# Recognition of a Burkholderia VRR-NUC domain by a nanobody

The target was a VRR-NUC domain-containing protein from Burkholderia.

Target sequence: MKKLSTLEHEIEDRLVLGLARAGHLCLKFISPGFPGVPDRIVLTADGRVFFIECKAPNMPLRRTQPAVLGLLRKMGHRVEVIDTFAQVEQILAEVCA

Starting nanobody, numbered sequentially along the chain: DVQLVESGGGLVQAGGSLRVSCAASGRILSIVHAGWFRQAPGKEREFVAAIMWSSGSTYYADSVKGRFTISRDSAKNTVYLQMNSLKPEDTAVYYCAAMILQFSPDSGELQVVLYWGQGTQVTVSS

Co-folded model of the target and the binder:
């Protein structure tokens, strides 16, 4: 049986690879001293910016994450929380269309 | 390895104007997004304004629309907040935030890092 952390990485890897194949950057997003930021920031070829948090299937956000994700949404950013491969495919279809 | 330094805060009478600035220095390939947040005593930090660096597109909290203007000077890696028609409820510490595109010093990978400044106090007297 795969560990939940392994499944999370596979979801993230599919997202990163799919976006890269479409010409978009899916980069690590880091916030020293401010925990709970999403794992990934997407910079699209046409200049859009949005955030993605990848979780293992059915894993809840950590305690600090809902507040941080809310803050990013208040700044006007699209913020997605995904935990399935189907959600990855939906994002790829939306961004790559 | 990146520092954001705010300046221009101070005491101003209600109805007055003030301009704060934030200069970014250090290991910067480019700025992705920059903005201002504020925190009044006993309250949560709240969004004020943001600017997309490449396009110049701006975003404002409803409470400041029409009174505050965010702008940038790309040559100086500096973001500004012009605050007009100031009210006592605008009193807060104003924090600069920026999402910086850079190479990781450890891995060499391209990444985006969110940095915060130390804040500058704005006080609006009635």
């Amino acid at each position: 049986m795969k560990k939940l952390s392994t499944l999370e990485h596979e979801i993230e890897d599919r997202l990163v690879l799919g976006l890269a194949r479409a010409g978009h950057l899916c980069l690590k997003f880091i916030s020293p001293g401010f925990p709970g930021v999403p794992d990934r920031i997407v910079l699209t070829a046409d200049g859009r910016v949005f955030f993605i948090e990848c979780k293992a299937p059915n894993m809840p956000l950590r305690r600090t994450q809902p507040a941080v994700l809310g803050l990013l949404r208040k700044m006007g950013h699209r913020v997605e929380v995904i935990d399935t491969f189907a959600q990855v495919e939906q994002i790829l279809a939306e961004v790559c269309a | 390895d990146v520092q954001l330094v705010e300046s221009g805060g101070g005491l101003v009478q209600a109805g007055g104007s003030l301009r704060v600035s934030c200069a970014a220095s250090g290991r910067i390939l480019s700025i992705v997004h920059a903005g201002w947040f504020r925190q009044a005593p006993g309250k949560e930090r709240e969004f004020v304004a943001a600017i997309m660096w490449s396009s110049g597109s701006t975003y404002y909290a409803d409470s400041v629309k029409g009174r505050f203007t965010i702008s940038r000077d790309s040559a100086k890696n500096t973001v500004y907040l012009q605050m007009n028609s100031l009210k006592p409820e605008d009193t807060a510490v104003y924090y600069c935030a920026a999402m910086i595109l850079q190479f990781s010093p450890d891995s060499g990978e391209l990444q985006v890092v969110l940095y915060w400044g130390q804040g500058t106090q704005v006080t609006v007297s009635s």

All structures and binding effects described here were computed, and none was measured.

## CDR3 and the target strand at residues 27–30

The first variant carried L114E in the binder's CDR3. L114 lay against target F29 and S31 and shared a backbone hydrogen bond with I30. The result was a large predicted loss, and the variant could not be placed reliably on the target. A charged carboxylate was probably a poor substitute for leucine beside the nonpolar ring of F29.

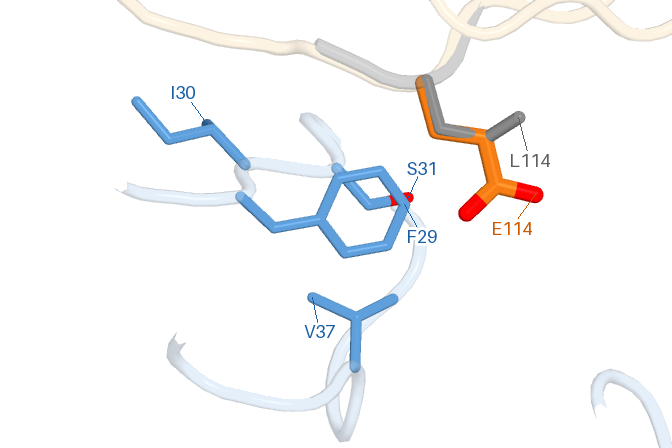
L114E laid onto the earlier design's pose near target F29, I30 and S31, with the old side chain gray, the new one orange and target residues blue. Only one of the repeated predictions is pictured each time, with dashes for its possible hydrogen bonds; a bond that most other predictions lack is treated as absent in the text.

Q111I altered a CDR3 glutamine that rested against target I30. The predicted effect was neutral, so the starting design was kept. Isoleucine still touched I30, and binder E109 gained a packing contact with target K28. The glutamine's amide apparently contributed little.

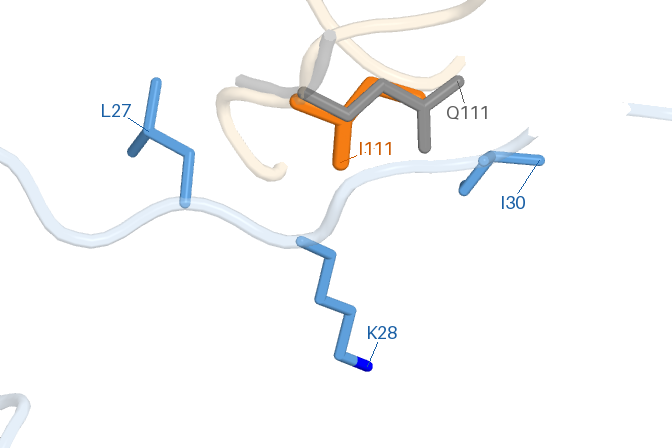
Q111I beside target L27, K28 and I30.

The next variant combined H33L in CDR1 with V112L in CDR3. H33 touched and hydrogen-bonded to target H77. V112 contacted target F29 and I41, while its backbone bonded to K28 and I30, as in paired β-strands. The modelled interface deteriorated sharply, leaving no dependable binding arrangement. Leucine could not supply the side-chain hydrogen bond at 33 and may have been too bulky at 112, but the two effects could not be separated.

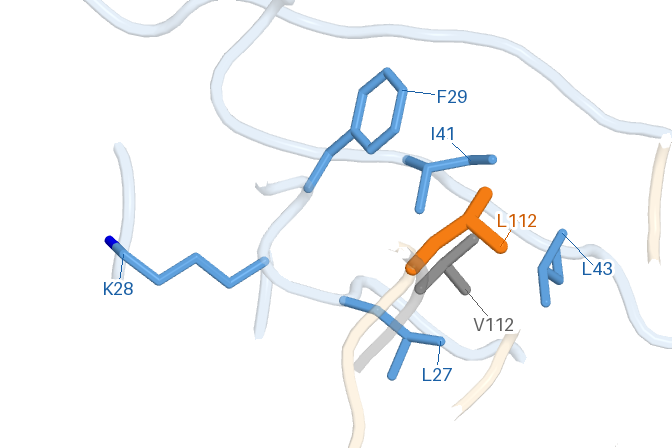
V112L among target L27, K28, F29, I41 and L43.

V112Y and L114F put aromatic rings at the two binder positions that flanked target F29 and bonded to the strand's backbone. A large predicted loss followed, with no convincing placement of the binder. The rings may have crowded the strand pairing, although either edit alone could have been responsible.

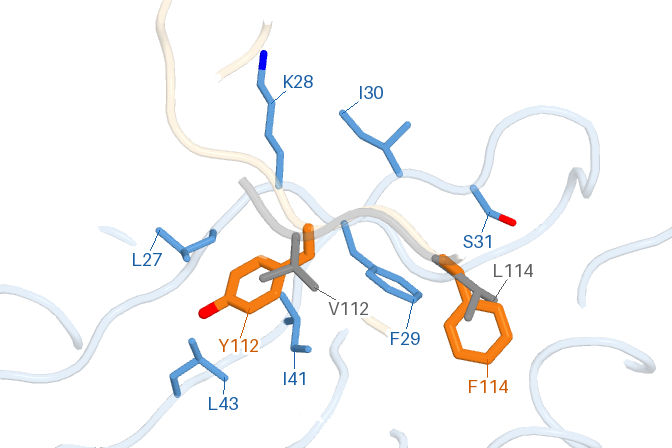
V112Y and L114F laid onto the earlier design's pose, with target residues 27–31, I41 and L43.

Q111V placed a smaller branched side chain where the binder's glutamine met target I30. The modelled interface neither improved nor deteriorated appreciably, and the edit was not retained. As with isoleucine, the I30 contact survived and binder E109 settled against target K28. Position 111 seemed tolerant of both polar and nonpolar residues.

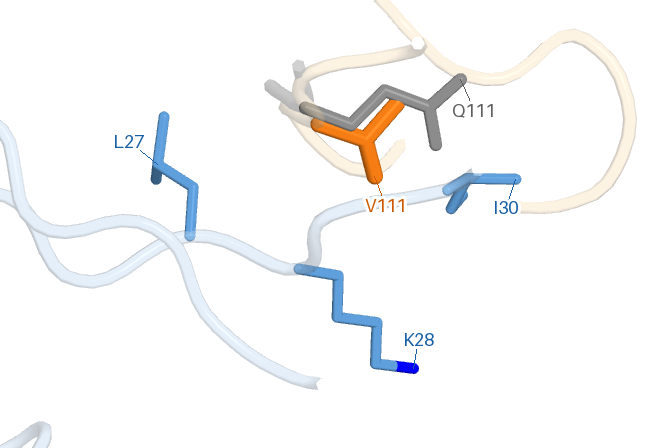
Q111V beside target L27, K28 and I30.

## The nonpolar surface around F29, L43 and V49

M52T changed a CDR2 methionine that touched target V49, and V112T accompanied it at the valine next to target F29 and I41. The predicted effect was strongly negative, and the binder's position became uncertain. Threonine resembles valine in shape but would have brought a hydroxyl into nonpolar surroundings. The shorter reach at 52 could also have mattered.

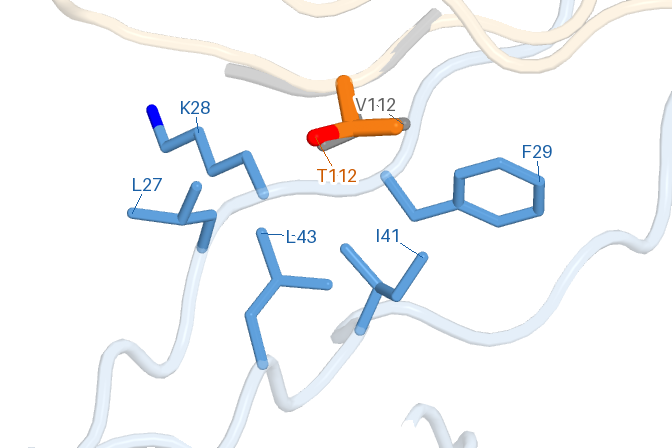
V112T laid onto the earlier design's pose, among target L27, K28, F29, I41 and L43.

L110Y and L114Y replaced two CDR3 leucines, the first in contact with target L27 and the second with F29 and S31. This pair brought a large predicted loss and yielded no trustworthy complex. Added bulk or the new hydroxyls may have interfered, at either position or both.

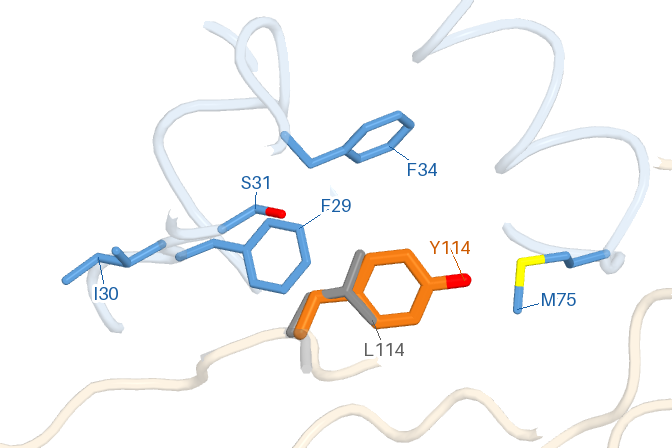
L114Y with target F29, I30, S31, F34 and M75.

Another CDR3 variant joined L101Y, at a leucine that only grazed target L27, to L114H, at the leucine beside target F29. The modelled interface deteriorated greatly, and no reliable orientation emerged. The polar histidine ring plausibly suited F29 less well than leucine had, though the tyrosine's share was unknown.

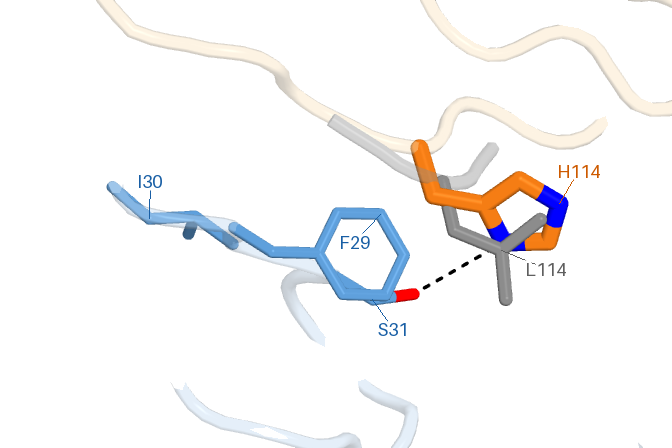
L114H beside target F29, I30 and S31.

V32Q changed the CDR1 valine that lay against target L43. The predicted effect was negative, and this variant also lacked a well-defined position on the target. A longer, polar side chain probably fitted poorly against the leucine.

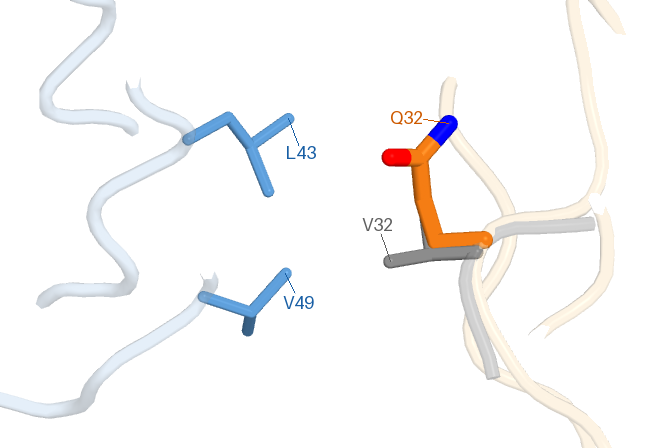
V32Q near target L43 and V49.

L114Y was then tested alone, replacing the leucine that touched target F29 and S31. It gave a predicted loss, so the starting sequence remained the best design so far. Tyrosine kept both contacts and the backbone bond to target I30. The contacts therefore did not explain the loss, although an awkwardly accommodated hydroxyl was one possibility.

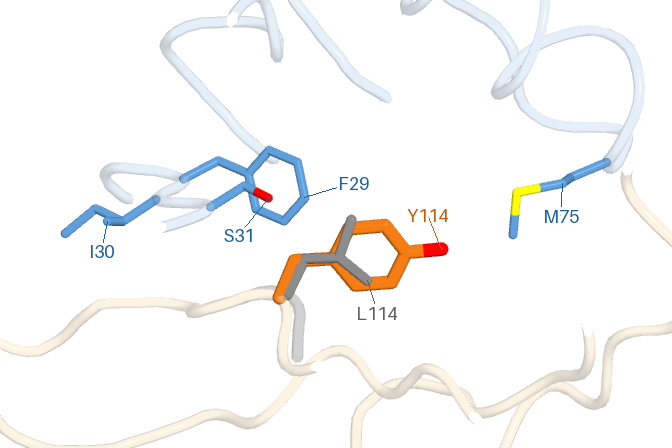
L114Y with target F29, I30, S31 and M75.

## The M75–H77 patch and the CDR3 strand

H33Q in CDR1 was paired with Y59I in CDR2. The binder's histidine touched and hydrogen-bonded to target H77, whereas its tyrosine only brushed target M75 on the adjoining helix. The modelled interface improved, and both edits were carried forward in the new best design so far. Glutamine preserved the hydrogen bond to H77 with less packing, and isoleucine made firmer contact with M75. A compact aliphatic group may have suited the methionine better, but neither edit was tested alone.

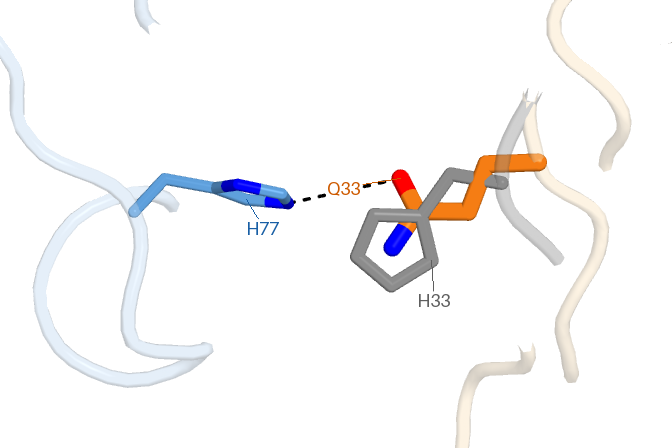
H33Q beside target H77.

On this background, V112I added one carbon to the side chain that met target F29 and I41. The predicted effect was strongly negative. Isoleucine kept those contacts and the backbone bonds to K28 and I30, and it also reached target L27 and L43. Touching more residues evidently did not mean fitting better, and the site may already have been filled by valine.

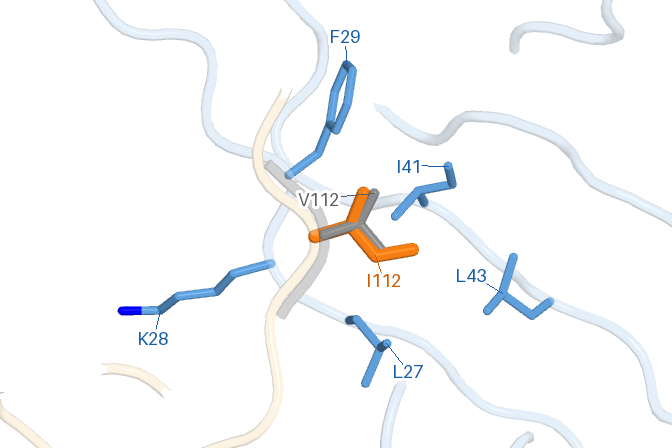
V112I among target L27, K28, F29, I41 and L43.

Q33R replaced the binder's hydrogen-bond partner for target H77, while V112P replaced the valine paired with the target strand. Together they caused a large predicted loss, with no credible docking arrangement. Proline lacks a backbone NH and would be expected to disrupt strand pairing. The long, charged arginine may have added to the damage.

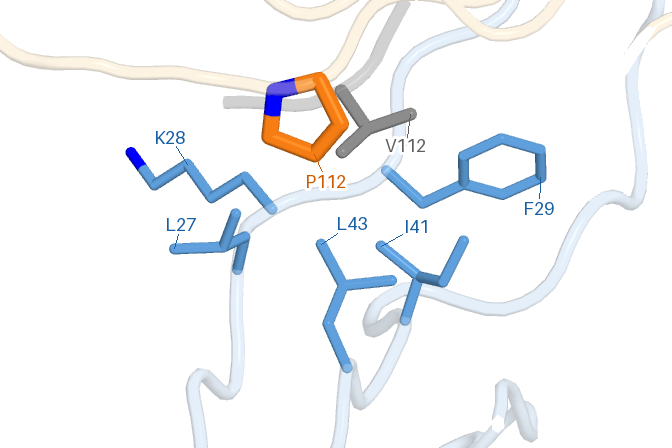
V112P laid onto the earlier design's pose, among target L27, K28, F29, I41 and L43.

I59Y restored tyrosine where isoleucine touched target M75, and L110P changed the CDR3 leucine next to target L27. The modelled interface deteriorated relative to the best design so far. Y59 found no consistent partner and P110 only skimmed L27, although binder V112 now reached that residue. Weaker nonpolar packing at either edited site could have accounted for the result.

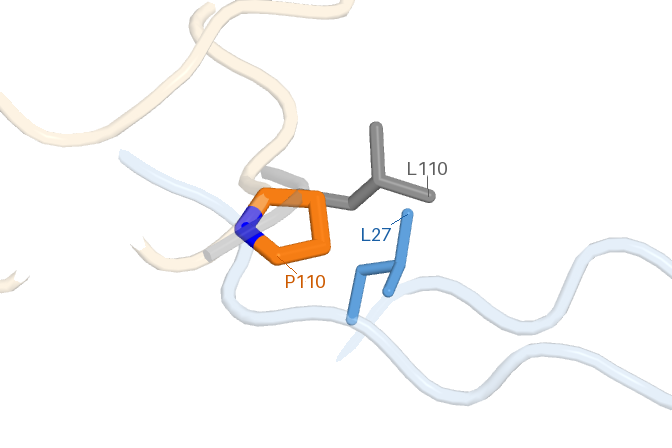
L110P beside target L27.

L114F, this time alone and in the design carrying Q33 and I59, replaced the leucine against target F29 and S31. There was a predicted gain, and the variant became the best design so far. Phenylalanine retained both contacts and the backbone bond to I30, while binder Q33 gained a hydrogen bond to the backbone of target M75. The ring probably offered F29 a broader nonpolar face without tyrosine's hydroxyl, though the tyrosine had been tested on a different background. The result also cast suspicion on V112Y in the earlier pair containing L114F.

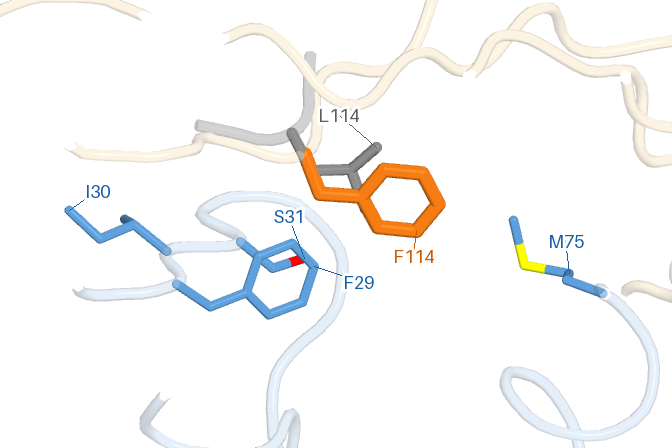
L114F with target F29, I30, S31 and M75.

Q111L and F114S changed the binder glutamine beside target I30 and the phenylalanine against F29 and S31. Their predicted effect was strongly negative. L111 touched target K28 instead of I30, and S114 kept F29 and the backbone bond to I30 but lost S31. Binder M99 gained contact with target I41, while Q33 lost its bond to M75. Given the earlier tolerance at 111, removal of the ring was the likelier cause, although it was not isolated.

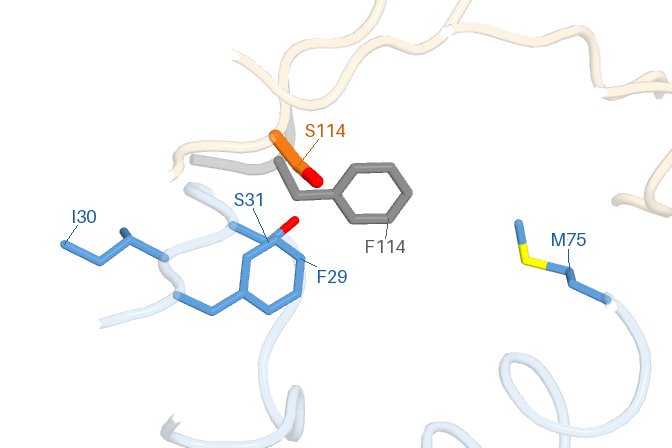
F114S with target F29, I30, S31 and M75.

## The interface as a whole

The best design overall carried H33Q, Y59I and L114F. It showed a large predicted gain over the start, and its interface was modelled with moderate confidence.

Final sequence: DVQLVESGGGLVQAGGSLRVSCAASGRILSIVQAGWFRQAPGKEREFVAAIMWSSGSTIYADSVKGRFTISRDSAKNTVYLQMNSLKPEDTAVYYCAAMILQFSPDSGELQVVFYWGQGTQVTVSS

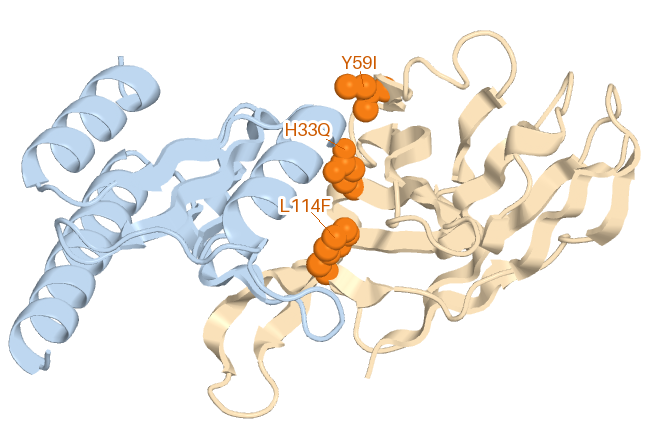
The final complex, with the target pale blue, the binder pale orange and the side chains that differ from the start as orange spheres.

The predictions favored a CDR3 strand whose residues 112 and 114 paired with the backbone of target K28 and I30. Valine was preferred at 112, where even isoleucine brought a large predicted loss and every other substitution, each made with a second edit, fared poorly. At 114 the favored residue was phenylalanine, nonpolar and flat beside target F29. Glutamate and tyrosine were disfavored there, as were pairs containing histidine or serine.

Nonpolar contacts surrounded this strand: binder L110 met target L27, M99 met F29 and F51, V113 met I30 and P32, and W116 met F34. Position 111 accepted glutamine, isoleucine or valine about equally, while valine was favored over glutamine at 32.

At the target helix, the predictions favored a hydrophobic cluster of binder F37, F47 and I59 around M75, together with a neutral hydrogen-bonding glutamine at 33 for H77 and the M75 backbone. The changes they argued against were chiefly extra bulk at 112, polar groups against the nonpolar surface, and proline in the CDR3 stretch along the target strand.